The target was shikimate kinase from Bombilactobacillus.

Target sequence: MMDIVLTGFMGSGKTTIGPLLAQELRLPFFDLDVQIVQLTGCSIVELFEDGENYFRQKEQEVLQKVIKQPGVLALGGGTPTRPSNRELLRHSGAQIILLEAQIQTIWQRLQQTQVQRPLVQTKDQLVALKKQRQKNYQQVANLCVQTDNYTPQQVVKQIAEQVLILRGSENYRN

Starting nanobody, numbered sequentially along its chain: QVQLVESGGGLVQAGGSLRLSCAASGSFPRFSLMGWYRQAPGKQRELVAAIDYGGRTNYADSVKGRFTLSRDNAKNTVYLQMNSLKPEDTAVYYCNVPSIPNYWGQGTQVTVSS

Folding the sequences together gives this model.
């Protein structure tokens, strides 16, 4: 079963933090979007051409398989919007960590990639979409970590420390 | 800026019970891990119990079955119910949020007389 699941809005740092956290914990890393592409043979953009419902159905099918593996899994920014995915995550036993960043930070990160996003073309659309999704993240998260103003290494260290406290803690007393 | 305020400590006879509370105020991170540590005289501070936002708990072996940690997410408050208290439980108990920065309460004394 998956050990850790990273959730959060696009640009919150899931794909930066995920591999580093997996390395720190000596666990395999999975990116759900990469797994969707590998298992379907289609790009995310191609899957969205048949509509968001179709994409989310394929996402759920892939998530059901991947969640059974040990490791660190980074979700897509919209993965928790489907109720069945929220139930799957809640019943997985994984530690679900919400990565948060301020909207200005997210916007700047997205502008640096210069990649078109299917659901967001303007900053106003980004704000609206983040507001829509925030409750979905909160419904599945067990922990939340802010990524603004910290290096990736500082964020990874904080997450690893919290995970260790929940699994066993005598090492923190020394 | 976050303040952690502990309450509920005191003097109790062995076999008795106490309930500790820790209320977080200020700019409290809503989905933070919260926990209790204790430090007896001449000993290092040790974890007693921790709880995540979803209610998952971990307990030190020395308190399993006697202590119960719960949280009220609406009030940003955690509760440590301590039953079947032993003289070995005598310590200052500290509430903790292990974030950046790491937040600690001022501590509350628990004294268990034989």
């Amino acid at each position: 079963m998956m050990d850790i699941v990273l959730t959060g809005f696009m640009g919150s740092g899931k794909t930066t933090i995920g591999p580093l956290l997996a390395q720190e914990l000596r666990l395999p890393f999975f990116d759900l979007d990469v797994q969707i592409v590998q298992l379907t043979g289609c790009s995310i953009v191609e899957l969205f051409e048949d509509g968001e419902n179709y994409f989310r159905q394929k996402e759920q099918e892939v998530l059901q398989k991947v969640i059974k593996q040990p490791g660190v899994l980074a979700l897509g920014g919209g993965t928790p919007t489907r109720p069945s995915n929220r139930e799957l995550l809640r019943h997985s036993g994984a530690q679900i960590i919400l990565l948060e960043a301020q909207i200005q930070t997210i916007w700047q990160r997205l502008q640096q990639t210069q990649v078109q996003r299917p659901l967001v073309q303007t900053k106003d659309q980004l704000v609206a979409l983040k507001k829509q999704r925030q409750k979905n993240y909160q419904q599945v998260a067990n922990l939340c970590v802010q990524t603004d103003n910290y290096t990736p290494q500082q964020v990874v260290k904080q997450i690893a420390e919290q995970v260790l406290i929940l699994r066993g803690s005598e090492n923190y007393r020394n | 800026q976050v303040q952690l305020v502990e309450s509920g400590g005191g003097l109790v006879q062995a076999g008795g019970s106490l309930r500790l509370s820790c209320a977080a105020s200020g700019s409290f991170p809503r989905f933070s891990l919260m926990g209790w540590y204790r430090q007896a005289p001449g000993k290092q501070r040790e974890l007693v119990a921790a709880i995540d936002y979803g209610g998952r708990t971990n307990y030190a072996d020395s308190v399993k079955g006697r202590f119960t940690l719960s949280r009220d997410n609406a009030k940003n408050t955690v509760y440590l119910q301590m039953n079947s208290l032993k003289p070995e439980d005598t310590a200052v108990y500290y509430c903790n949020v292990p974030s950046i920065p790491n937040y600690w309460g001022q501590g509350t004394q628990v004294t268990v007389s034989s």

All structures and effects described here came from computer prediction, and none was confirmed by experiment.

## Variant 1: F31G

In the binder's CDR1, Phe31 lay against target Gln138, Leu143 and Cys144 and shared a backbone hydrogen bond with Cys144. The predicted effect of F31G on binding was favorable, and this variant became the parent, the design on which further mutations were made. Gly31 kept the backbone bond, while binder Leu33 gained one to target Gln162. The ring was apparently dispensable, and removing it may have let the loop settle.

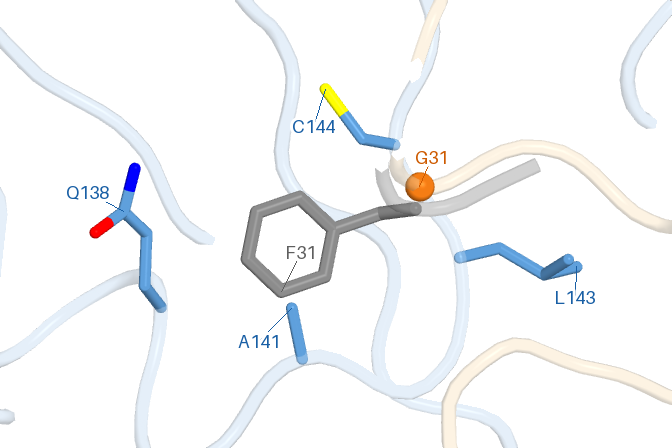
F31G near target Gln138, Leu143 and Cys144, with the old side chain gray, the new one orange and target residues blue. These views use one predicted model apiece and draw its polar contacts as dashes; the description keeps to bonds found in a majority of the models.

## Variant 2: L33S/R56G/S99F

Binder Leu33 packed against target Leu143, Gln162, Ile165 and Leu166. In CDR2, Arg56 hydrogen-bonded to the backbone of target Gly93 and Ala94, while Ser99 in CDR3 only grazed target Gln158 and Gln162. With L33S/R56G/S99F in place, predicted binding fell sharply, and the parent was kept. No reliable binding arrangement emerged. Losing both hydrophobic packing and hydrogen bonds was a plausible cause, but the three mutations could not be separated.

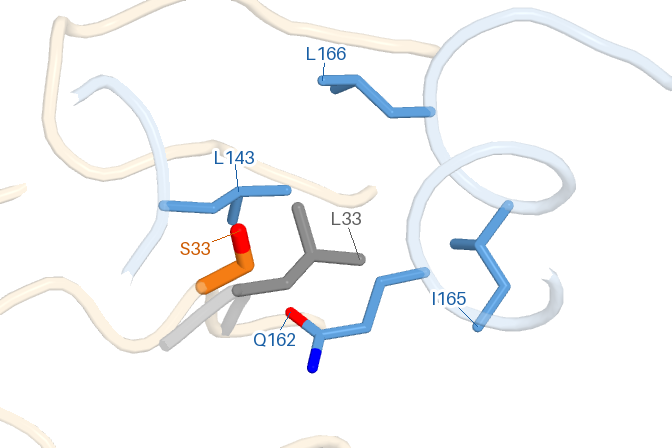
L33S, overlaid on the parent's pose, beside target Leu143, Gln162, Ile165 and Leu166.

## Variant 3: Y53L

Tyr53 in CDR2 formed a backbone hydrogen bond with target Asn142. With Y53L adopted, the target was expected to be held more tightly, so this became the parent. Leu53 preserved the bond and also packed against Asn142. A smaller, nonaromatic side chain probably fitted more comfortably beside this target loop.

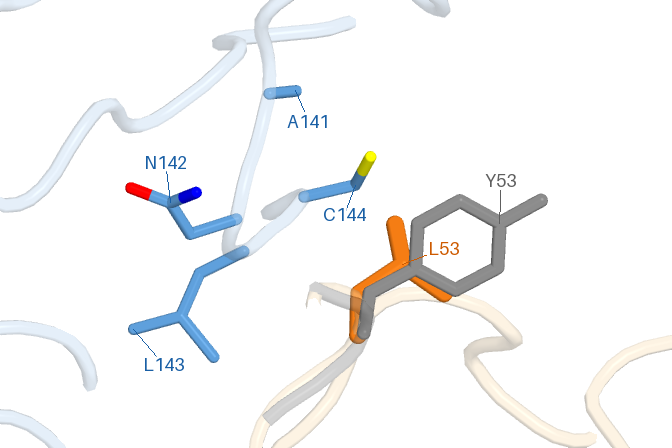
Y53L beside target Ala141, Asn142, Leu143 and Cys144.

## Variant 4: G54H/G55N

Binder Gly54 brushed target Asn142, and Gly55 had no consistent partner. With G54H/G55N, the modelled binder held the target less firmly, and both mutations were dropped. His54 hydrogen-bonded to the backbone of target Ala141, Asn55 found no steady contact, and binder Leu33 gained packing on target Leu143. These additions did not explain the decline. Replacing two flexible glycines may have strained CDR2.

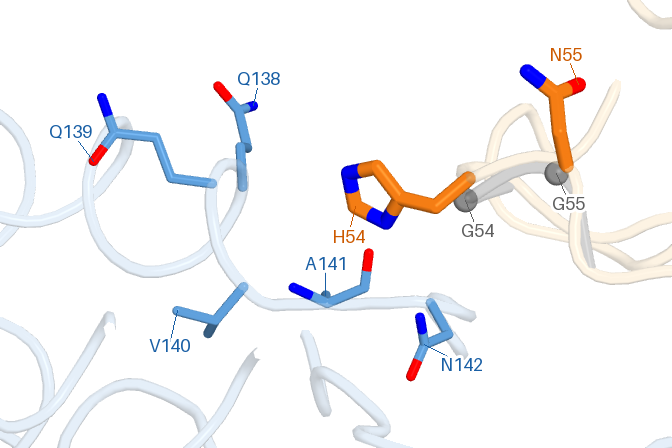
G54H/G55N near the target stretch from Gln138 to Asn142.

## Variant 5: D52E

Asp52 in CDR2 hydrogen-bonded to target Gln95 and nestled against Asn142, Leu143 and Leu166. D52E was predicted to be strongly unfavorable for binding and was not kept. Glu52 still touched Asn142 and Leu166 but lost Gln95 and Leu143. Since the charge was unchanged, the extra methylene probably pushed the carboxylate out of a site suited to aspartate's length.

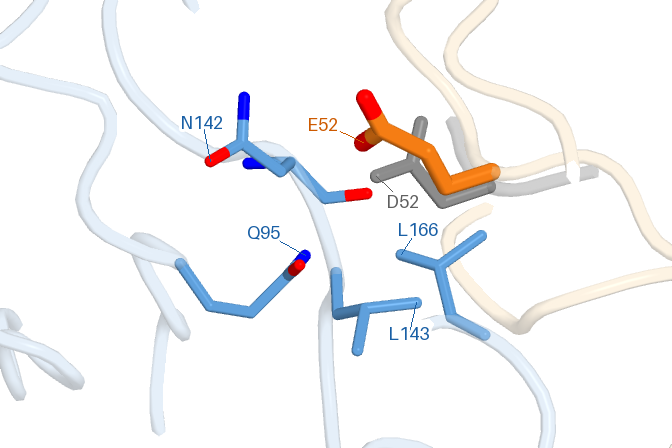
D52E among target Gln95, Asn142, Leu143 and Leu166.

## Variant 6: L33E

Binder Leu33 rested on target Gln162, Ile165 and Leu166, with its backbone hydrogen-bonded to Gln162. With L33E in place, computed binding dropped steeply, leaving the parent unchanged. The binder could not be placed with confidence. Burying a carboxylate against a largely hydrophobic helix face would cost it its water, which likely added to the loss of leucine's fit.

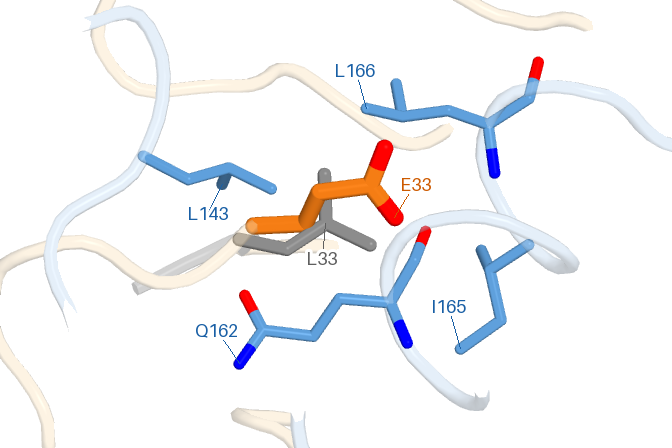
L33E, overlaid on the parent's pose, near target Leu143, Gln162, Ile165 and Leu166.

## Variant 7: S32P/R56Y/N58L

Three hydrogen-bonding binder residues changed together. Ser32 bonded to target Gln162, Arg56 to the backbone of target Gly93 and Ala94, and Asn58 to the backbone of target Ile165 while touching Leu166. Under S32P/R56Y/N58L, the target was expected to be held far more weakly, and the variant was set aside. Its position on the target was uncertain. Disrupting polar contacts in two loops may have been responsible, though no single mutation could be blamed.

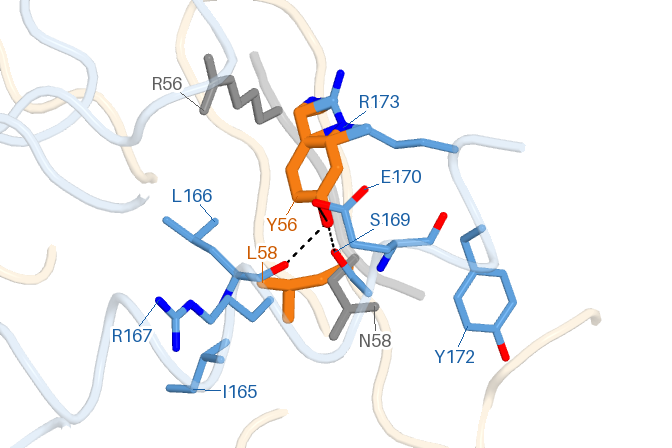
R56Y/N58L near target Ile165, Leu166, Arg167 and Ser169.

## Variant 8: L53I/N58L

Binder Leu53 packed on target Asn142 and shared a backbone bond with it, while Asn58 engaged target Ile165 and Leu166. With L53I/N58L, the binder was predicted to hold the target much less firmly, so the parent stayed.

Ile53 kept the backbone bond and touched target Ala141, Asn142 and Leu143. Leu58, whose side chain cannot hydrogen-bond, lay against target Ser169 instead of its former partners. Binder Asp52 lost target Gln95 and Leu143, and framework Leu47 lost target Ile165, suggesting that the pair disturbed the seating of CDR2.

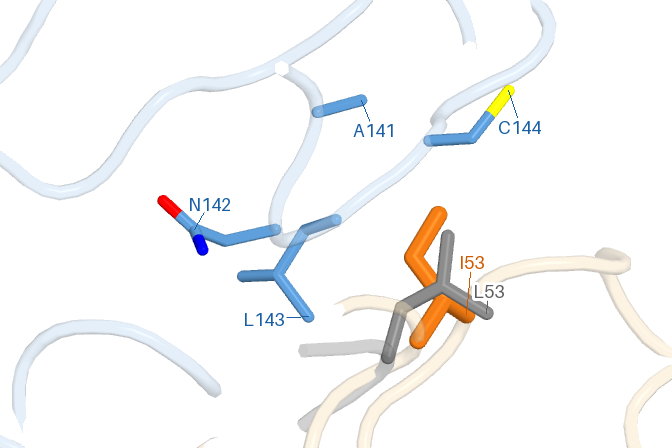
L53I beside target Ala141, Asn142, Leu143 and Cys144.

## Variant 9: L33F

Binder Leu33 still sat against target Gln162, Ile165 and Leu166. The computed effect of L33F on binding was severely unfavorable, and leucine was retained. No dependable pose was found. Hydrophobicity alone was evidently insufficient, and the rigid ring was probably the wrong size and shape for this spot.

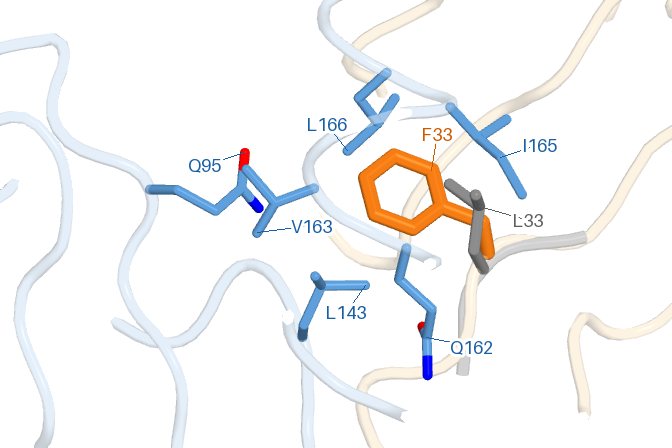
L33F, overlaid on the parent's pose, near target Leu143, Gln162, Ile165 and Leu166.

## Variant 10: P98N/P101E

In CDR3, Pro98 packed against target Ile165, whereas Pro101 made no lasting contact. With P98N/P101E in place, predicted binding rose, and both mutations entered the parent.

Asn98 hydrogen-bonded to target Gln158 and Glu161, and Glu101 to target Tyr150. The backbone of binder Ile100 switched its bond from Tyr150 to Gln158, and binder Arg56 gained a bond to target Gln95. Proline has no hydrogen-bonding side chain or backbone NH, so the replacements probably suited this polar surface better. Their separate contributions remained unknown.

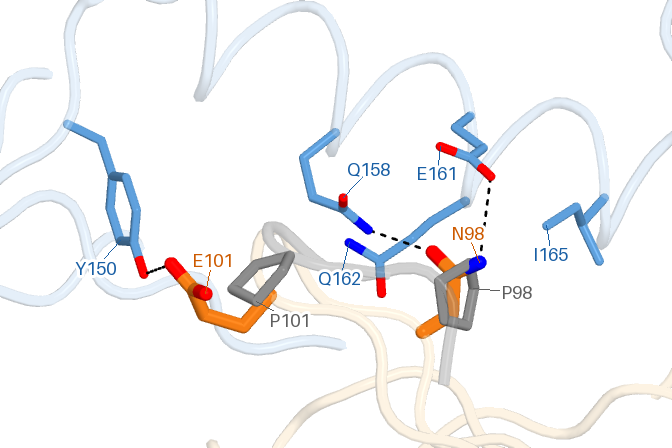
P98N/P101E facing target Tyr150, Gln158, Glu161 and Ile165.

## Variant 11: N58S

Binder Asn58 hydrogen-bonded to the backbone of target Ile165 and packed on Leu166. With N58S adopted, the target was expected to be held about equally tightly, and the parent kept asparagine. Ser58 reproduced both contacts. Its hydroxyl apparently stood in for the amide, suggesting that a small hydrogen-bond donor was enough here.

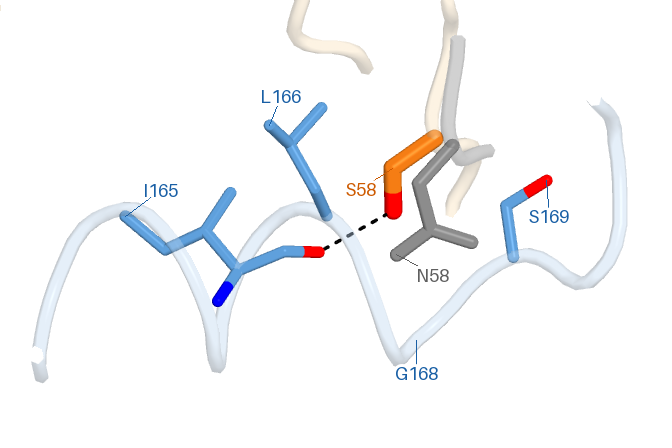
N58S beside target Ile165, Leu166, Gly168 and Ser169.

## Variant 12: D52L/I100T

Binder Asp52 bonded to target Gln95 amid Asn142, Leu143 and Leu166. Ile100 in CDR3 lay against target Tyr150, Gln154 and Gln158, with a backbone bond to Gln158. With D52L/I100T, the modelled binder held the target far less firmly, and the pair was discarded. No trustworthy pose remained. Leucine could not replace aspartate's hydrogen bond, and threonine offered less nonpolar surface, so either or both may have mattered.

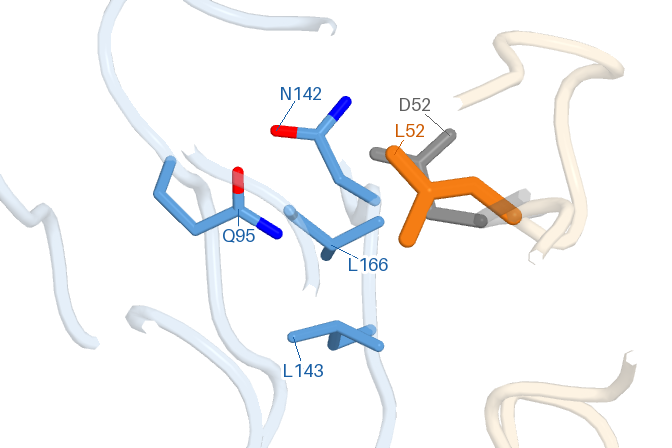
D52L among target Gln95, Asn142, Leu143 and Leu166.

## Variant 13: S32P/N98M

Binder Ser32 now only skimmed target Leu143, Cys144 and Gln162, while Asn98 hydrogen-bonded to target Gln158 and Glu161. S32P/N98M was predicted to be highly unfavorable for binding, and the parent stood. Pro32 hardly reached Leu143. Met98 packed on target Gln162 and Ile165 without asparagine's bonds, and binder Ile100 lost its backbone bond to Gln158. Dismantling this polar network probably hurt, although proline may also have distorted CDR1.

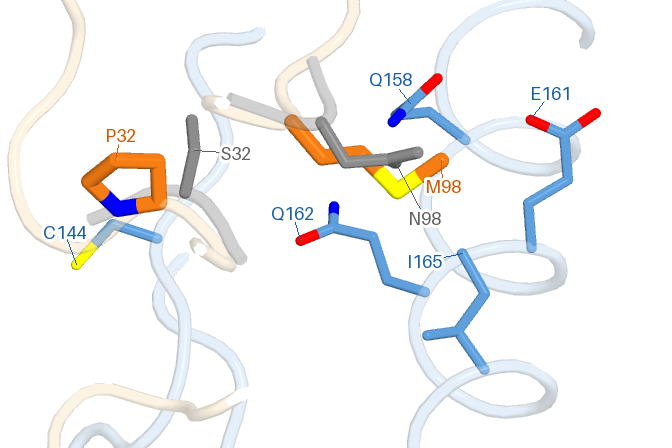
S32P/N98M near target Cys144, Gln158, Glu161, Gln162 and Ile165.

## Variant 14: G31D/L53M/N58F

Binder Gly31 shared a backbone bond with target Cys144. Leu53 had one with target Asn142 and packed on Asn142 and Leu143, while Asn58 bonded to target Ile165 and touched Leu166. With G31D/L53M/N58F in place, computed binding fell a long way, and none of the mutations was kept.

Asp31 touched Leu143 and Cys144 without the backbone bond, Met53 kept only its backbone bond, and Phe58 lay against target Gly168 instead of its former partners. Several modest losses may have added up.

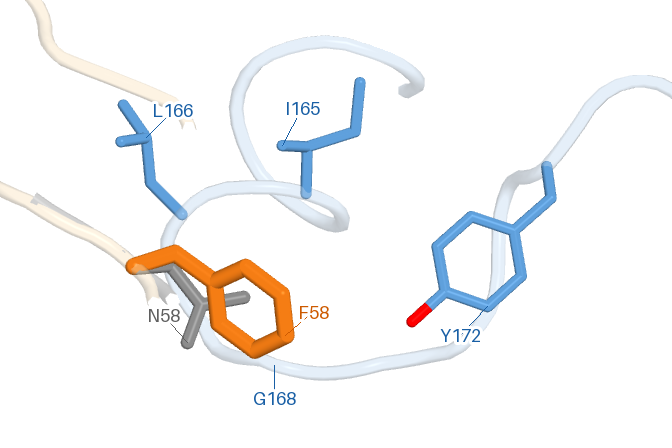
N58F near target Ile165, Leu166, Gly168 and Tyr172.

## Variant 15: P29L/G31T/N102E

Neither Pro29 in CDR1 nor Asn102 in CDR3 had a steady partner, and binder Gly31 had its backbone bond with target Cys144. With P29L/G31T/N102E adopted, the target was expected to be held more tightly, making this the new parent.

Thr31 made no stable contact, but Leu29 packed on target Gln138 and Cys144. Binder Ser32 now touched target Leu143 and Cys144 and bonded to the Cys144 backbone. Glu102 formed a salt bridge with target Arg173, despite lying near the like-charged target Glu161. Together these gains seemingly outweighed the losses, which included binder Leu33's bond to target Gln162.

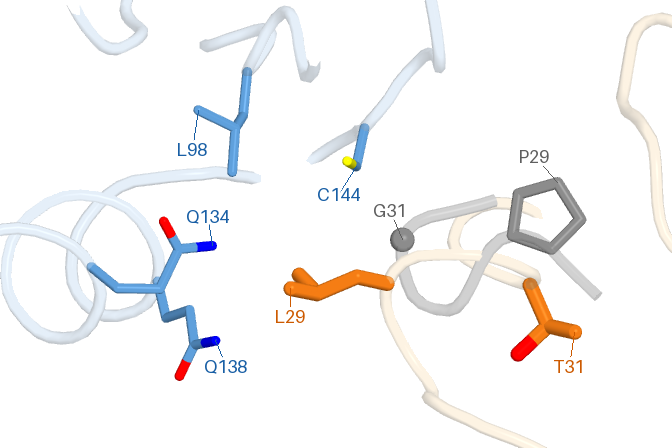
P29L/G31T near target Leu98, Gln134, Gln138 and Cys144, with the previous binder overlaid on the new pose.

## Variant 16: G54A

Binder Gly54 lay at the edge of the interface, just touching target Asn142. With G54A, the binder was predicted to hold the target about as firmly, and glycine stayed. Ala54 touched Asn142 just as lightly, so there was apparently room for a methyl group but little for it to do. Binder Arg56 traded its bonds to target Gly93 and Gln95 for one to Asn142.

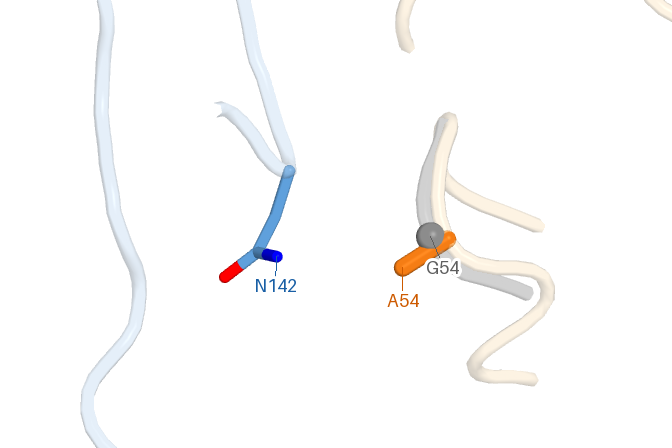
G54A beside target Asn142.

## Variant 17: L33V

Binder Leu33 packed against target Leu143, Gln162, Ile165 and Leu166. The predicted effect of L33V on binding was strongly unfavorable, and the parent was retained. Val33 reached only Gln162 and Leu166. Nearby, binder Leu29 lost its packing on target Gln138 and Cys144, and Ser32 its packing on Cys144. The shorter side chain probably underfilled the site and unsettled the rest of CDR1.

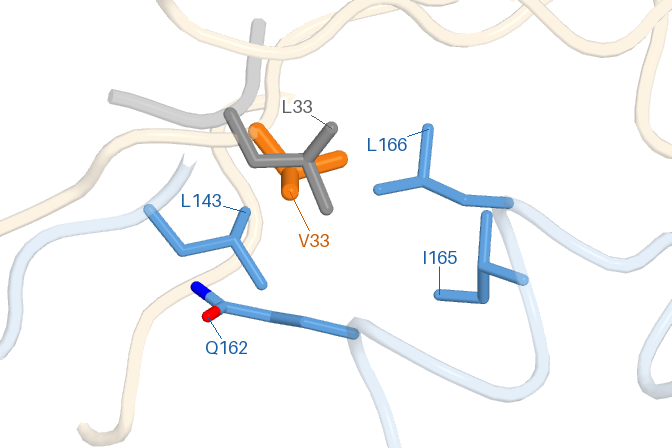
L33V among target Leu143, Gln162, Ile165 and Leu166.

## Variant 18: R56Q

Binder Arg56 hydrogen-bonded to target Gln95 and the backbone of Gly93. With R56Q in place, modelled binding fell, and arginine was kept. Gln56 only grazed target Gln95 and Leu166. Farther away, binder Asn98 lost its bond to target Glu161, and Leu29 its packing on target Gln138. Glutamine probably lacked the reach and multiple hydrogen-bond donors that let arginine engage this region.

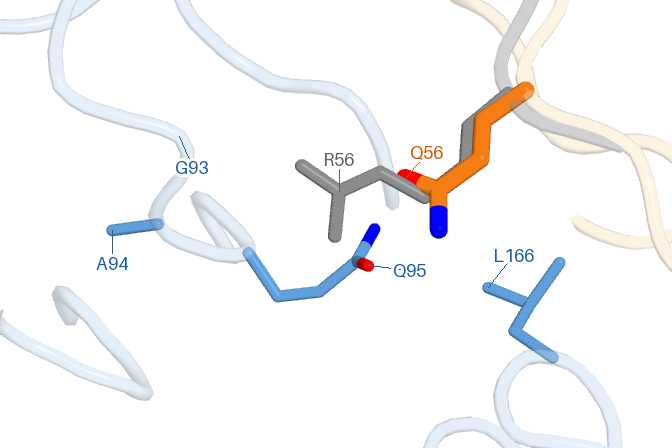
R56Q near target Gly93, Ala94, Gln95 and Leu166.

## What the predictions favored

The best design was variant 15, which differed from the start by P29L/F31T/Y53L/P98N/P101E/N102E. It had a confidently modelled interface and far better predicted binding than the starting nanobody.

Final sequence: QVQLVESGGGLVQAGGSLRLSCAASGSFLRTSLMGWYRQAPGKQRELVAAIDLGGRTNYADSVKGRFTLSRDNAKNTVYLQMNSLKPEDTAVYYCNVNSIEEYWGQGTQVTVSS

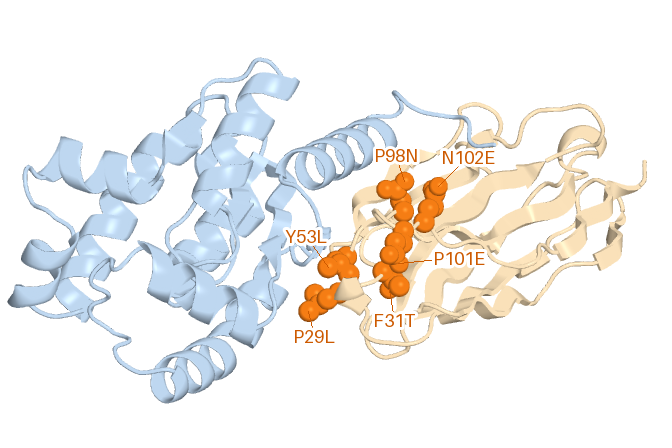
The final complex, with the target pale blue, the binder pale orange and the side chains that differ from the start as orange spheres.

Above all, the predictions favored a close fit around target Leu143, Ile165 and Leu166. Binder position 33 needed leucine, with smaller, aromatic and charged replacements all faring badly. Position 52 favored a short aspartate bonded to target Gln95, supported by a long arginine at 56. Leucine suited position 53 beside target Asn142, and either asparagine or serine at 58 could bond to the backbone of target Ile165.

In CDR3, the favored combination was polar Asn98 against target Gln158 and Glu161, nonpolar Ile100 against target Tyr150, and glutamates at 101 and 102 reaching Tyr150 and target Arg173. In CDR1, Leu29 and Ser32 covered target Cys144, and position 31 needed no ring. Much of this evidence came from combined mutations. Binder framework residues 37, 45 to 47 and 104 also met the target's tail from Asn171 to Arg173, but were never varied.

The predictions argued against replacing Leu33, lengthening Asp52 or shortening Arg56. Less certainly, since these were tried only in combination, they disfavored proline at 32, methionine at 98, large nonpolar side chains at 58 and replacing both glycines at 54 and 55.